Client: The target is a putative type I restriction-modification system specificity subunit from Mycoplasma, possibly just one domain of it.

Target sequence: MFAILVTRMGKFIARVCKGKFEVSDGCFLVVPKVKNQIYFLLEAINLIIFELHKNCPGVKVLKEFEFKPTVIAIPEEKLLEKFNNICENIQLKIENLQKNIERLEKIKNDLFKMIFSRKIAIN

Starting binder: SLNLPYPNERVDGVDIEPRILDGRPAYVLRDGEAIMYVYPLTDSEREIRRGVRLAIKLLDRLARI

Computed backbone of the complex, before any changes:
């Protein structure tokens, strides 16, 4: 399942989620009707939550009624297709960078284990 | 068109044209060749202005790509 998960407490962050996942009480789930709309919907949600976070006093909580849309915005099909294609390419680059980060984290952790072993042997 | 707060006008470089689309009141937002259709979900002028303002920002972002 492709959906957008929006954290509603503390920082308001939106991200695309794939597959099966559980939604906690600290999040809203937004499901697009058509898969090619997900990046447009993500961008629209990002604009909304940015403004709501700026204007939220005290402990920041995103209330459902503030998140509800007041209009439906539909880009012309050619504009949506162009945007979707660009976003797909960007998403692929993000996924590759995330894989690289995971590898570097593993290398870092392995190096820390070696340093701790050498520190014990030296001292 | 009734309770639609935007006449034919230009806001932040975006042309706003009220129109009836598929029997529904709507706005056609245009920024050069970029076009977006905006359908109000409420009769509140304040809430429609908020929604259209967000749609204008969104169209501007899409038009830059």
């Amino acid at each position: 399942m492709f959906a957008i998960l929006v954290t509603r407490m503390g920082k308001f962050i939106a991200r695309v989620c794939k597959g099966k996942f559980e939604v906690s009480d600290g999040c809203f789930l937004v499901v697009p009707k058509v898969k090619n709309q997900i990046y447009f919907l993500l961008e629209a949600i990002n604009l909304i939550i940015f403004e709501l976070h700026k204007n939220c006093p005290g402990v920041k909580v995103l209330k459902e009624f503030e998140f509800k849309p007041t209009v439906i915005a539909i880009p012309e099909e050619k504009l949506l297709e162009k945007f979707n294609n660009i976003c797909e390419n960007i998403q692929l680059k993000i996924e590759n960078l995330q894989k690289n980060i995971e590898r570097l984290e593993k290398i870092k952790n392995d190096l820390f284990k070696m340093i701790f072993s050498r520190k014990i042997a030296i001292n | 068109s009734l309770n639609l707060p935007y006449p034919n006008e230009r806001v932040d470089g975006v042309d706003i044209e009220p129109r009836i689309l598929d029997g529904r009141p709507a706005y056609v937002l245009r920024d050069g060749e970029a076009i977006m259709y905006v359908y109000p979900l409420t009769d509140s002028e304040r809430e429609i202005r908020r929604g259209v303002r967000l749609a204008i920002k969104l169209l501007d972002r899409l038009a830059r790509i």

Consultant: All structures and binding outcomes here are predictions, with no measurements behind them.

Client: The first candidate is V38S+L41K+V52A. Binder Val38 and Val52 touch target Val71, the latter barely, while Leu41 lies along target residues 69 to 72, backbone-bonded to Thr70. Is this a weaker or stronger partner than the starting design, our template?

Consultant: Weaker, the predictions say. Ser38 shifts to target Ala73, Lys41 only grazes Val71, and Ala52 loses contact. Backbone hydrogen bonds to target Thr70 and Ile72 disappear, suggesting that the pairing between binder and target strands loosens.

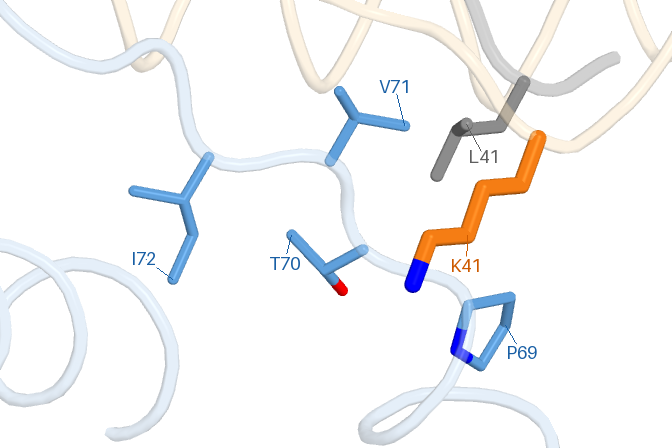
L41K beside target Pro69, Thr70, Val71 and Ile72, with the old side chain gray, the new one orange and target residues blue. Each close-up shows one of several predicted models, with close polar atoms joined by dashes; the text counts only contacts that most of the models share.

Client: In the binder's helix, Leu58 contacts target Phe40, Glu43, Ala44 and Leu47, and Leu62 contacts Phe40, Pro75, Leu79 and Phe83. Should L58A+L62K be considered a gain of binding?

Consultant: No, a large loss is predicted, and no reliable complex emerges. Alanine probably leaves a cavity, while lysine brings a charge into a hydrophobic patch.

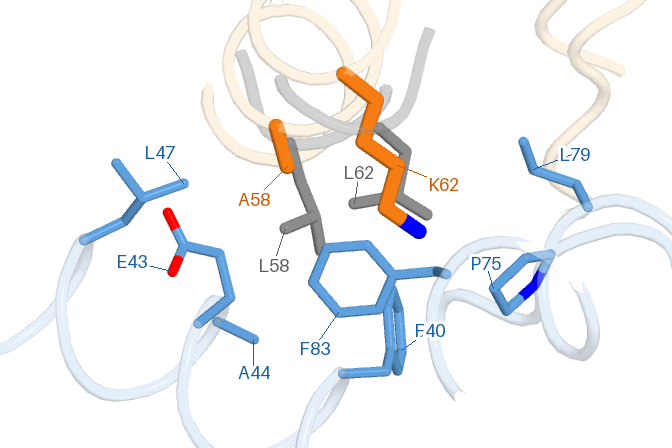
L58A+L62K overlaid on the earlier pose, with target Phe40, Leu47, Leu79 and Phe83.

Client: Binder Val38 rests on target Val71, Arg50 brushes Glu66, Lys68 and Thr70, and Gly51 brushes Thr70 and Val71. Does V38M+R50E+G51F weaken binding?

Consultant: Yes, greatly, as modelled. Met38 keeps its contact, Glu50 has none, and Phe51 meets target Ile48, Thr70 and Val71. Binder Glu47 comes off target Thr70. The ring may crowd the interface, or target Glu66 may repel the new acid.

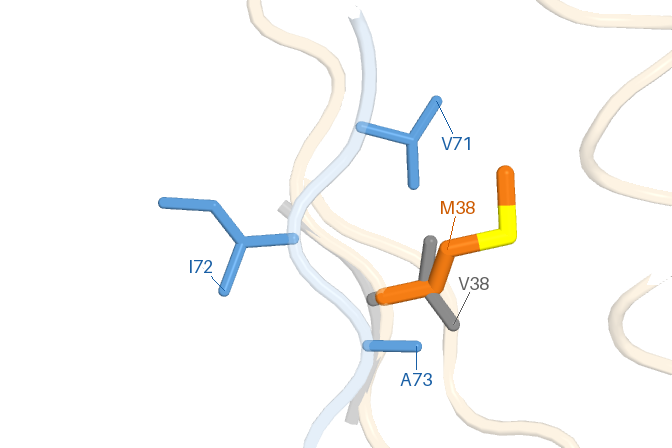
V38M with target Val71, Ile72 and Ala73.

Client: R50N+K57W replaces that binder arginine and Lys57, which forms a salt bridge with target Glu51. Would it be expected to bind less well?

Consultant: Yes, weaker binding is predicted. Neither new residue holds a contact. Removing positive charges facing acidic target residues is a plausible cause.

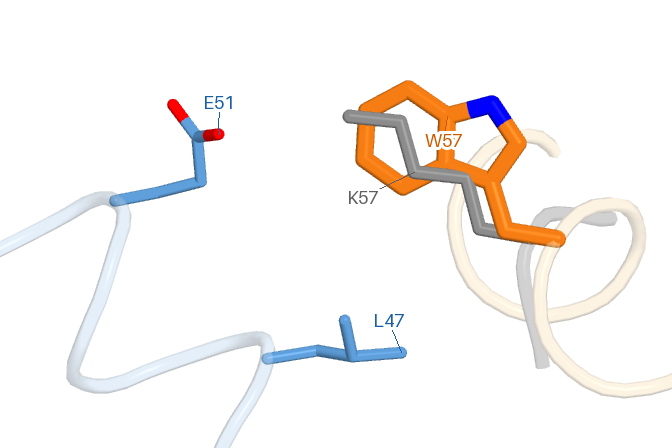
K57W with target Leu47 and Glu51.

Client: Binder Glu33, in a loop, scarcely reaches target Glu76. Is E33F a weaker or stronger partner?

Consultant: Neither, by prediction. Phenylalanine is just as peripheral, so it likely has little surface to bury.

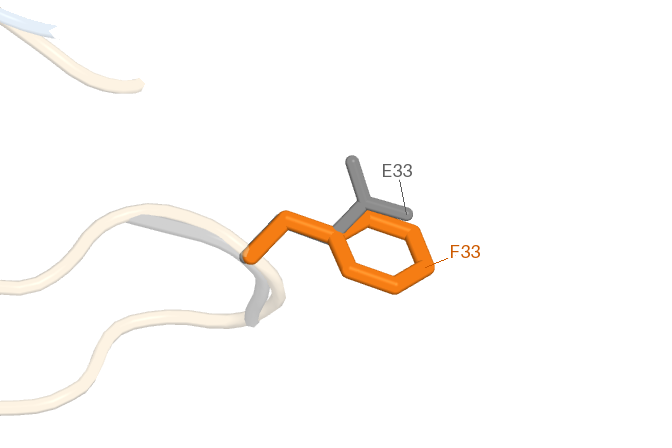
E33F, with no target residue close enough to be drawn.

Client: Binder Glu47 lies against target Thr70 and hydrogen-bonds to it through the backbone. Arg61 touches target Leu47 and pairs with Glu43. Is E47Y+R61W a gain?

Consultant: No, it is predicted to lose binding. Tyr47 preserves the Thr70 contacts, and Trp61 lies on target Glu43 and Phe83. Tryptophan cannot form the salt bridge, which may account for the loss.

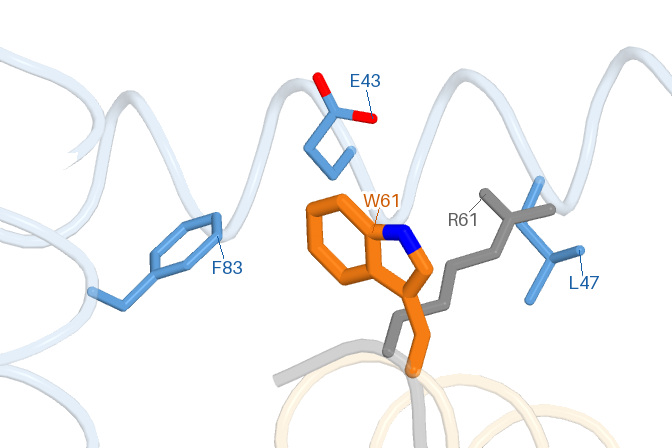
R61W with target Glu43, Leu47 and Phe83.

Client: Binder Tyr39 touches target Ile74 and shares a backbone hydrogen bond with Ile72, while Val38 and Val52 sit near target Val71. Does V38I+Y39D+V52D weaken binding?

Consultant: Yes, severely, in the prediction, which finds no dependable pose. Aspartate is a poor strand former, and acids beside nonpolar surfaces are costly, so either aspartate could be responsible.

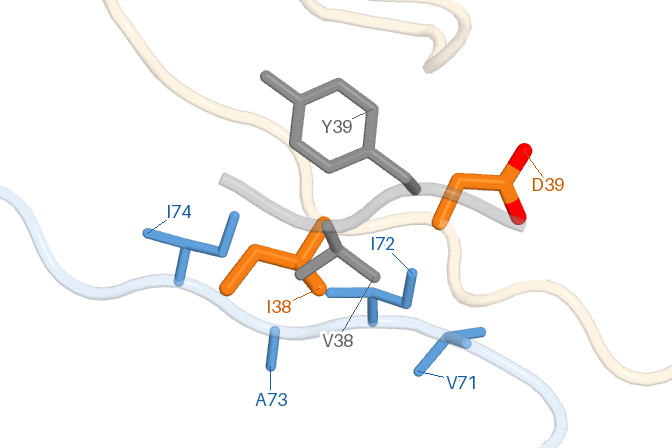
V38I+Y39D overlaid on the earlier pose, with target Val71, Ile72, Ala73 and Ile74.

Client: R50H changes only the binder arginine that skims target Glu66, Lys68 and Thr70. Is weaker binding expected?

Consultant: No, comparable binding is predicted. His50 makes no lasting contact, suggesting that Arg50 contributes little in this template.

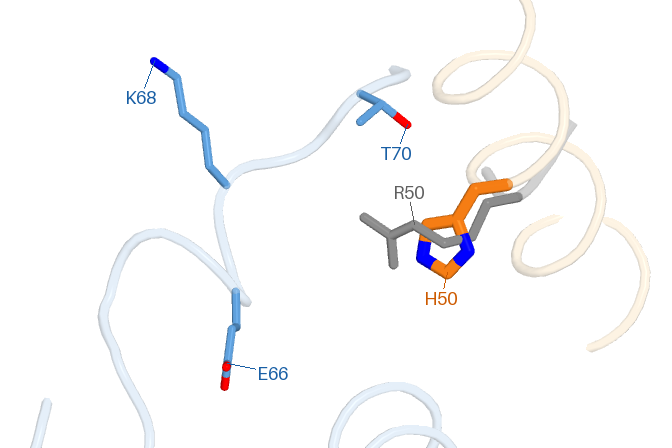
R50H with target Glu66, Lys68 and Thr70.

Client: Binder Ala34 touches target Leu79, Met36 touches Phe40, Ala73 and Pro75, and Glu47 touches Thr70. Is A34M+M36L+E47Q weaker or stronger?

Consultant: Apparently neither, in the model. All those contacts survive, and Leu36 adds target Ile74, though binder Leu62 leaves Pro75. Keeping the strand positions nonpolar probably preserves the fit.

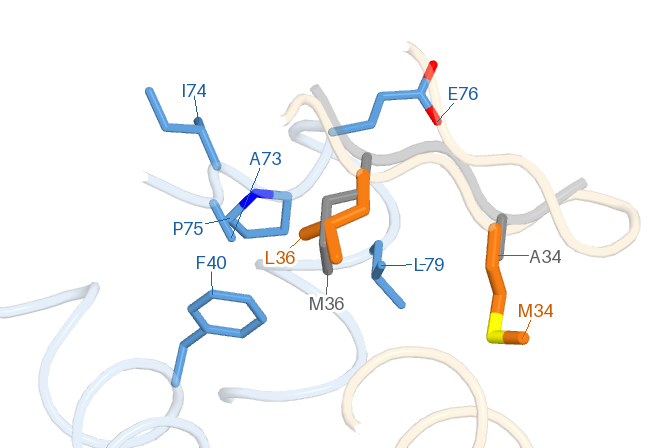
A34M and M36L with target Phe40, Ala73, Ile74, Pro75 and Leu79.

Client: Binder Ile48 and Gly51 lightly touch target Val71, and the glycine also skims Thr70. Should I48L+G51S count as a gain?

Consultant: No, the predicted effect is neutral. Leu48 stays marginal. Ser51 meets target Val71 and hydrogen-bonds to Thr70, but binder Glu47 loses its own bond there, perhaps an even trade.

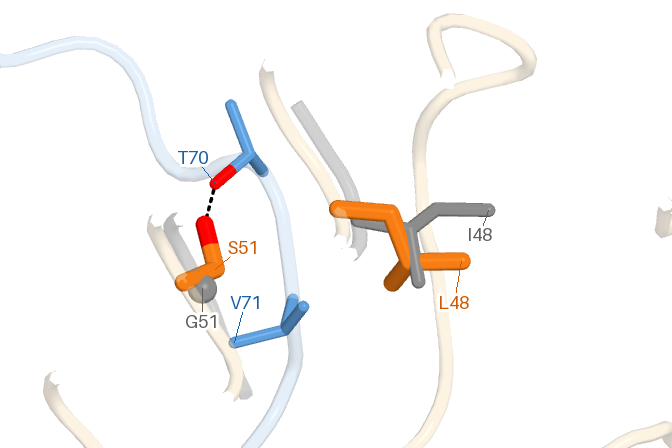
I48L+G51S with target Thr70 and Val71.

Client: Binder Ala34 contacts target Leu79, Leu58 nestles among Phe40, Glu43, Ala44 and Leu47, and Arg61 pairs with Glu43. Does A34F+L58F+R61L weaken binding?

Consultant: Yes, a steep drop is predicted, with no trustworthy pose. The rings may be too bulky, and leucine cannot make the salt bridge, but these effects cannot be separated.

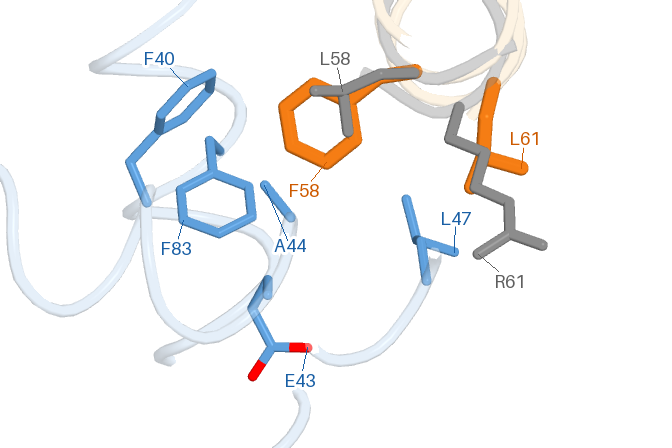
L58F and R61L with target Phe40, Glu43, Ala44, Leu47 and Phe83.

Client: Binder Pro40 ends the pairing strand, hardly touching target Thr70 and Val71. Would P40I be expected to bind less well?

Consultant: No, better binding is predicted, and it becomes the template. Ile40 takes over target Val71 from binder Val38 and Leu41, and binder Thr42 settles on Thr70. Isoleucine suits a strand better than proline and offers a branched nonpolar side chain, and both may help.

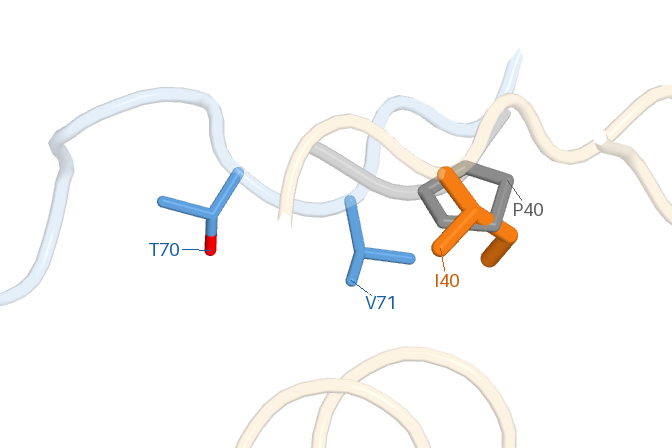
P40I with target Thr70 and Val71.

Client: Binder Tyr39 bonds to target Ile72 and leans on Ile74, while Leu62 sits among Phe40, Pro75, Leu79 and Phe83. Is Y39V+L62M weaker or stronger?

Consultant: Stronger, as computed, so both edits join the template. Val39 keeps the backbone bond but gives up Ile74, and Met62 retains leucine's partners. The contacts don't explain the gain, though valine's strand preference or methionine's flexibility might.

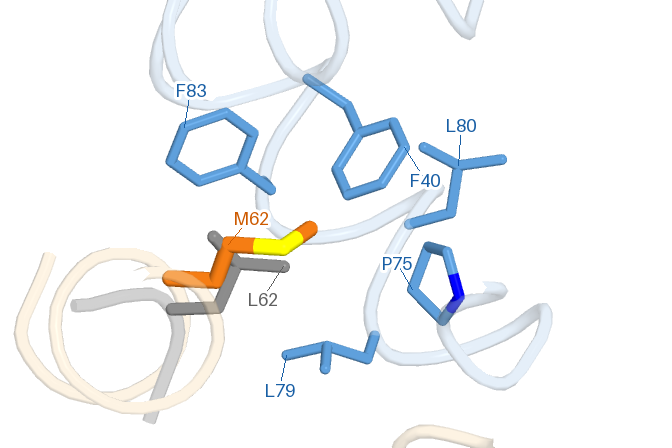
L62M with target Phe40, Pro75, Leu79, Leu80 and Phe83.

Client: Binder Glu47 now only grazes target Thr70 and Val71. Is E47R a gain?

Consultant: No, it is predicted to be neutral. Arg47 rests on target Thr70 without forming a salt bridge, so its charge seems to go unused.

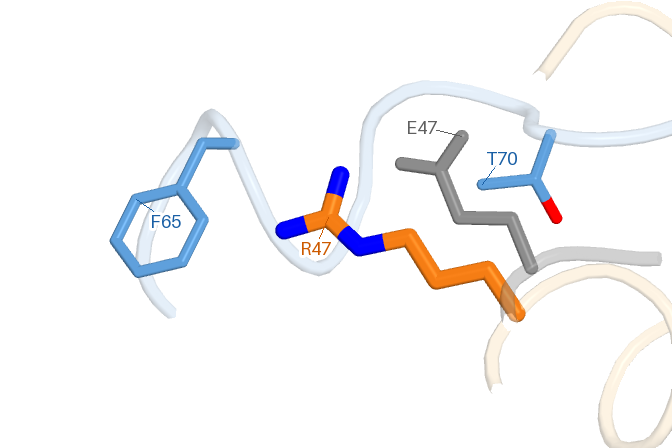
E47R with target Phe65 and Thr70.

Client: Binder Tyr37 touches target Glu76 and makes a backbone hydrogen bond with Ile74. Does Y37M weaken binding?

Consultant: No, modelled binding looks unaffected. Met37 loses Glu76 but keeps the bond, suggesting that the backbone matters more than the ring.

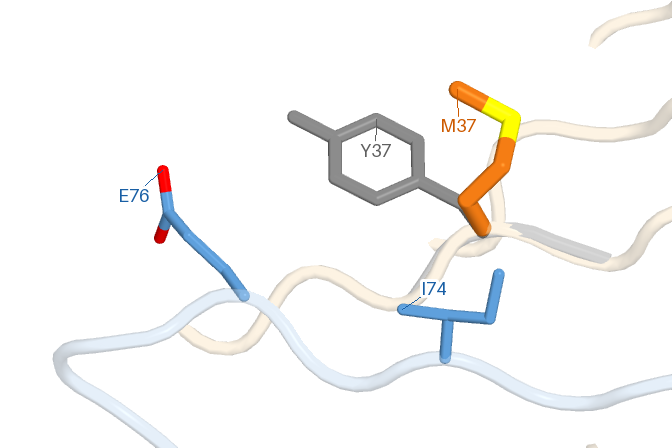
Y37M with target Ile74 and Glu76.

Client: Binder Glu33 skims target Glu76 and Lys78, Leu41 bonds to Thr70 and touches it and Ile72, and Glu47 grazes Thr70 and Val71. Is weaker binding expected from E33D+L41E+E47R?

Consultant: No, stronger binding is predicted, and this becomes the template. Asp33 stays peripheral and Glu41 keeps leucine's contacts. Arg47 lies on target Phe65, hydrogen-bonds to its backbone and forms a salt bridge with Glu66. Binder Arg50 settles against target Ile48 and Glu51, while Lys57 loses its bridge. Better charge pairing may explain the gain, but E47R alone was neutral, so no single edit earns the credit.

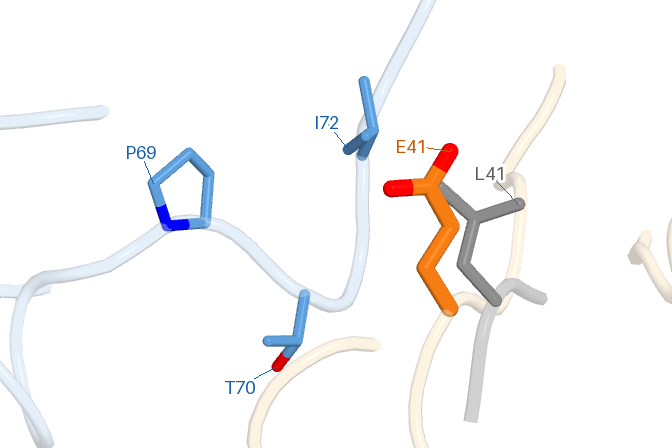
L41E with target Pro69, Thr70 and Ile72.

Client: On this template, binder Tyr37 still contacts target Ile74 and Glu76. Is Y37M weaker or stronger here?

Consultant: Neither, the model indicates. Again only the backbone bond to Ile74 remains, and that appears sufficient.

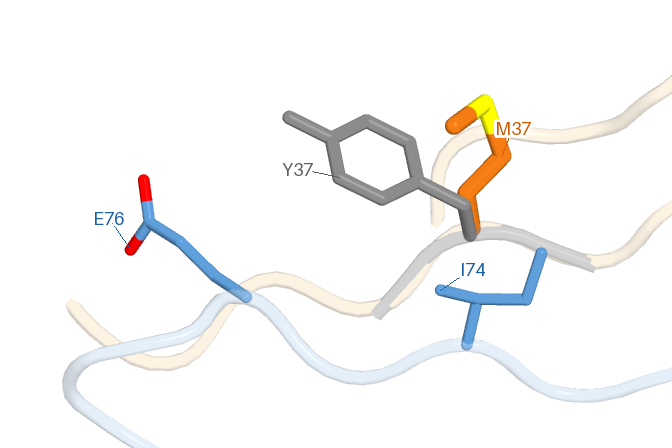
Y37M in the updated template, with target Ile74 and Glu76.

Client: Binder Arg50 touches target Ile48 and Glu51 and pairs with Glu66, while Arg53 pairs with Glu51. Should R50K+R53K be considered a gain?

Consultant: No, a loss is predicted. Neither lysine keeps a steady contact, and binder Arg47 loses its hydrogen bond to target Phe65, although Lys57 regains Glu51. Charge is unchanged, so arginine's reach and broad hydrogen-bonding tip probably matter.

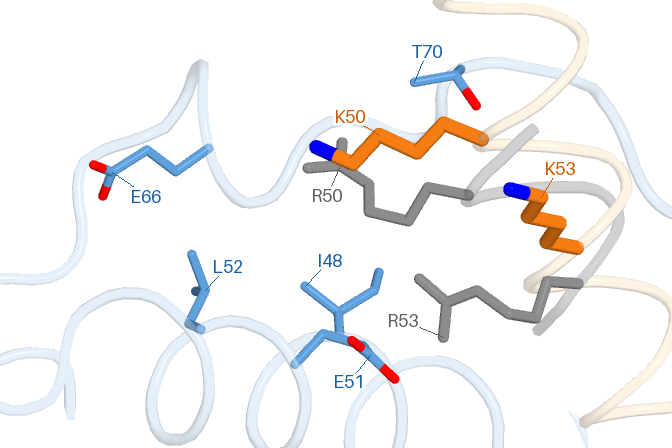
R50K+R53K with target Ile48, Glu51, Leu52, Glu66 and Thr70.

Client: Binder Ala26 has no stable target contact, and Tyr37 meets target Ile74 and Glu76. Does A26V+Y37M weaken binding?

Consultant: No, predicted binding is about the same. Val26 stays off the target and Met37 keeps the backbone bond, so the strand pairing is presumably undisturbed.

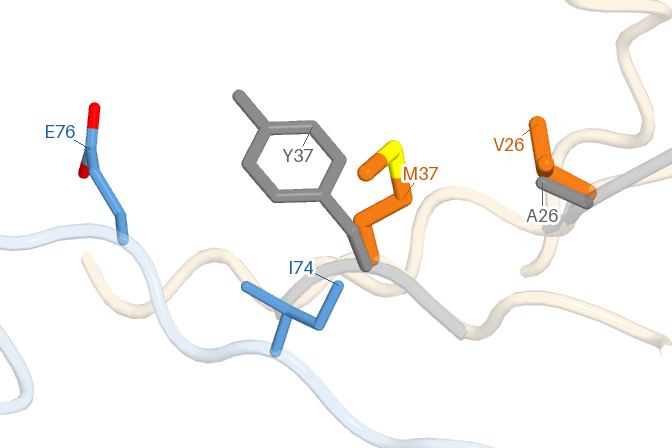
A26V+Y37M with target Ile74 and Glu76.

Client: Which design is best overall?

Consultant: The template carrying E33D+Y39V+P40I+L41E+E47R+L62M. It is predicted to bind far better than the start, with a confidently modelled interface.

Final binder: SLNLPYPNERVDGVDIEPRILDGRPAYVLRDGDAIMYVVIETDSERRIRRGVRLAIKLLDRMARI

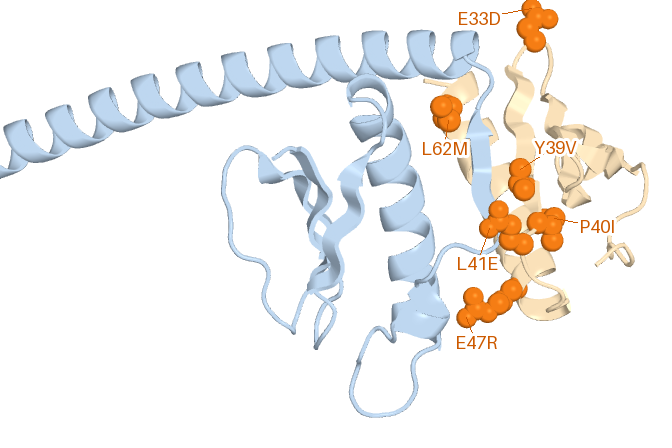
The whole final complex, with the target pale blue, the binder pale orange and side chains that differ from the start as orange spheres.

Client: What does this target want from a binder?

Consultant: The predictions favor a strand whose backbone, at binder positions 35, 37, 39 and 41, pairs with target Glu76, Ile74, Ile72 and Thr70. Side chains there have some latitude: methionine serves at 37, valine at 39 and glutamate at 41. Position 36 suits methionine or leucine, and 40 prefers isoleucine to proline.

They also favor medium-sized hydrophobic side chains, binder Leu58, Met62 and Ile65, over the patch around target Phe40, Leu79 and Phe83. Alongside, binder arginines at 46, 47, 50, 53 and 61 meet target Glu66, Glu51 and Glu43.

The changes to avoid all come from combined edits, so individual blame is uncertain. They include shrinking or enlarging binder Leu58, a charge at 62, aspartate at 39 or 52, a bulky ring at 51, removing Arg61, and replacing Arg50 and Arg53 with lysines.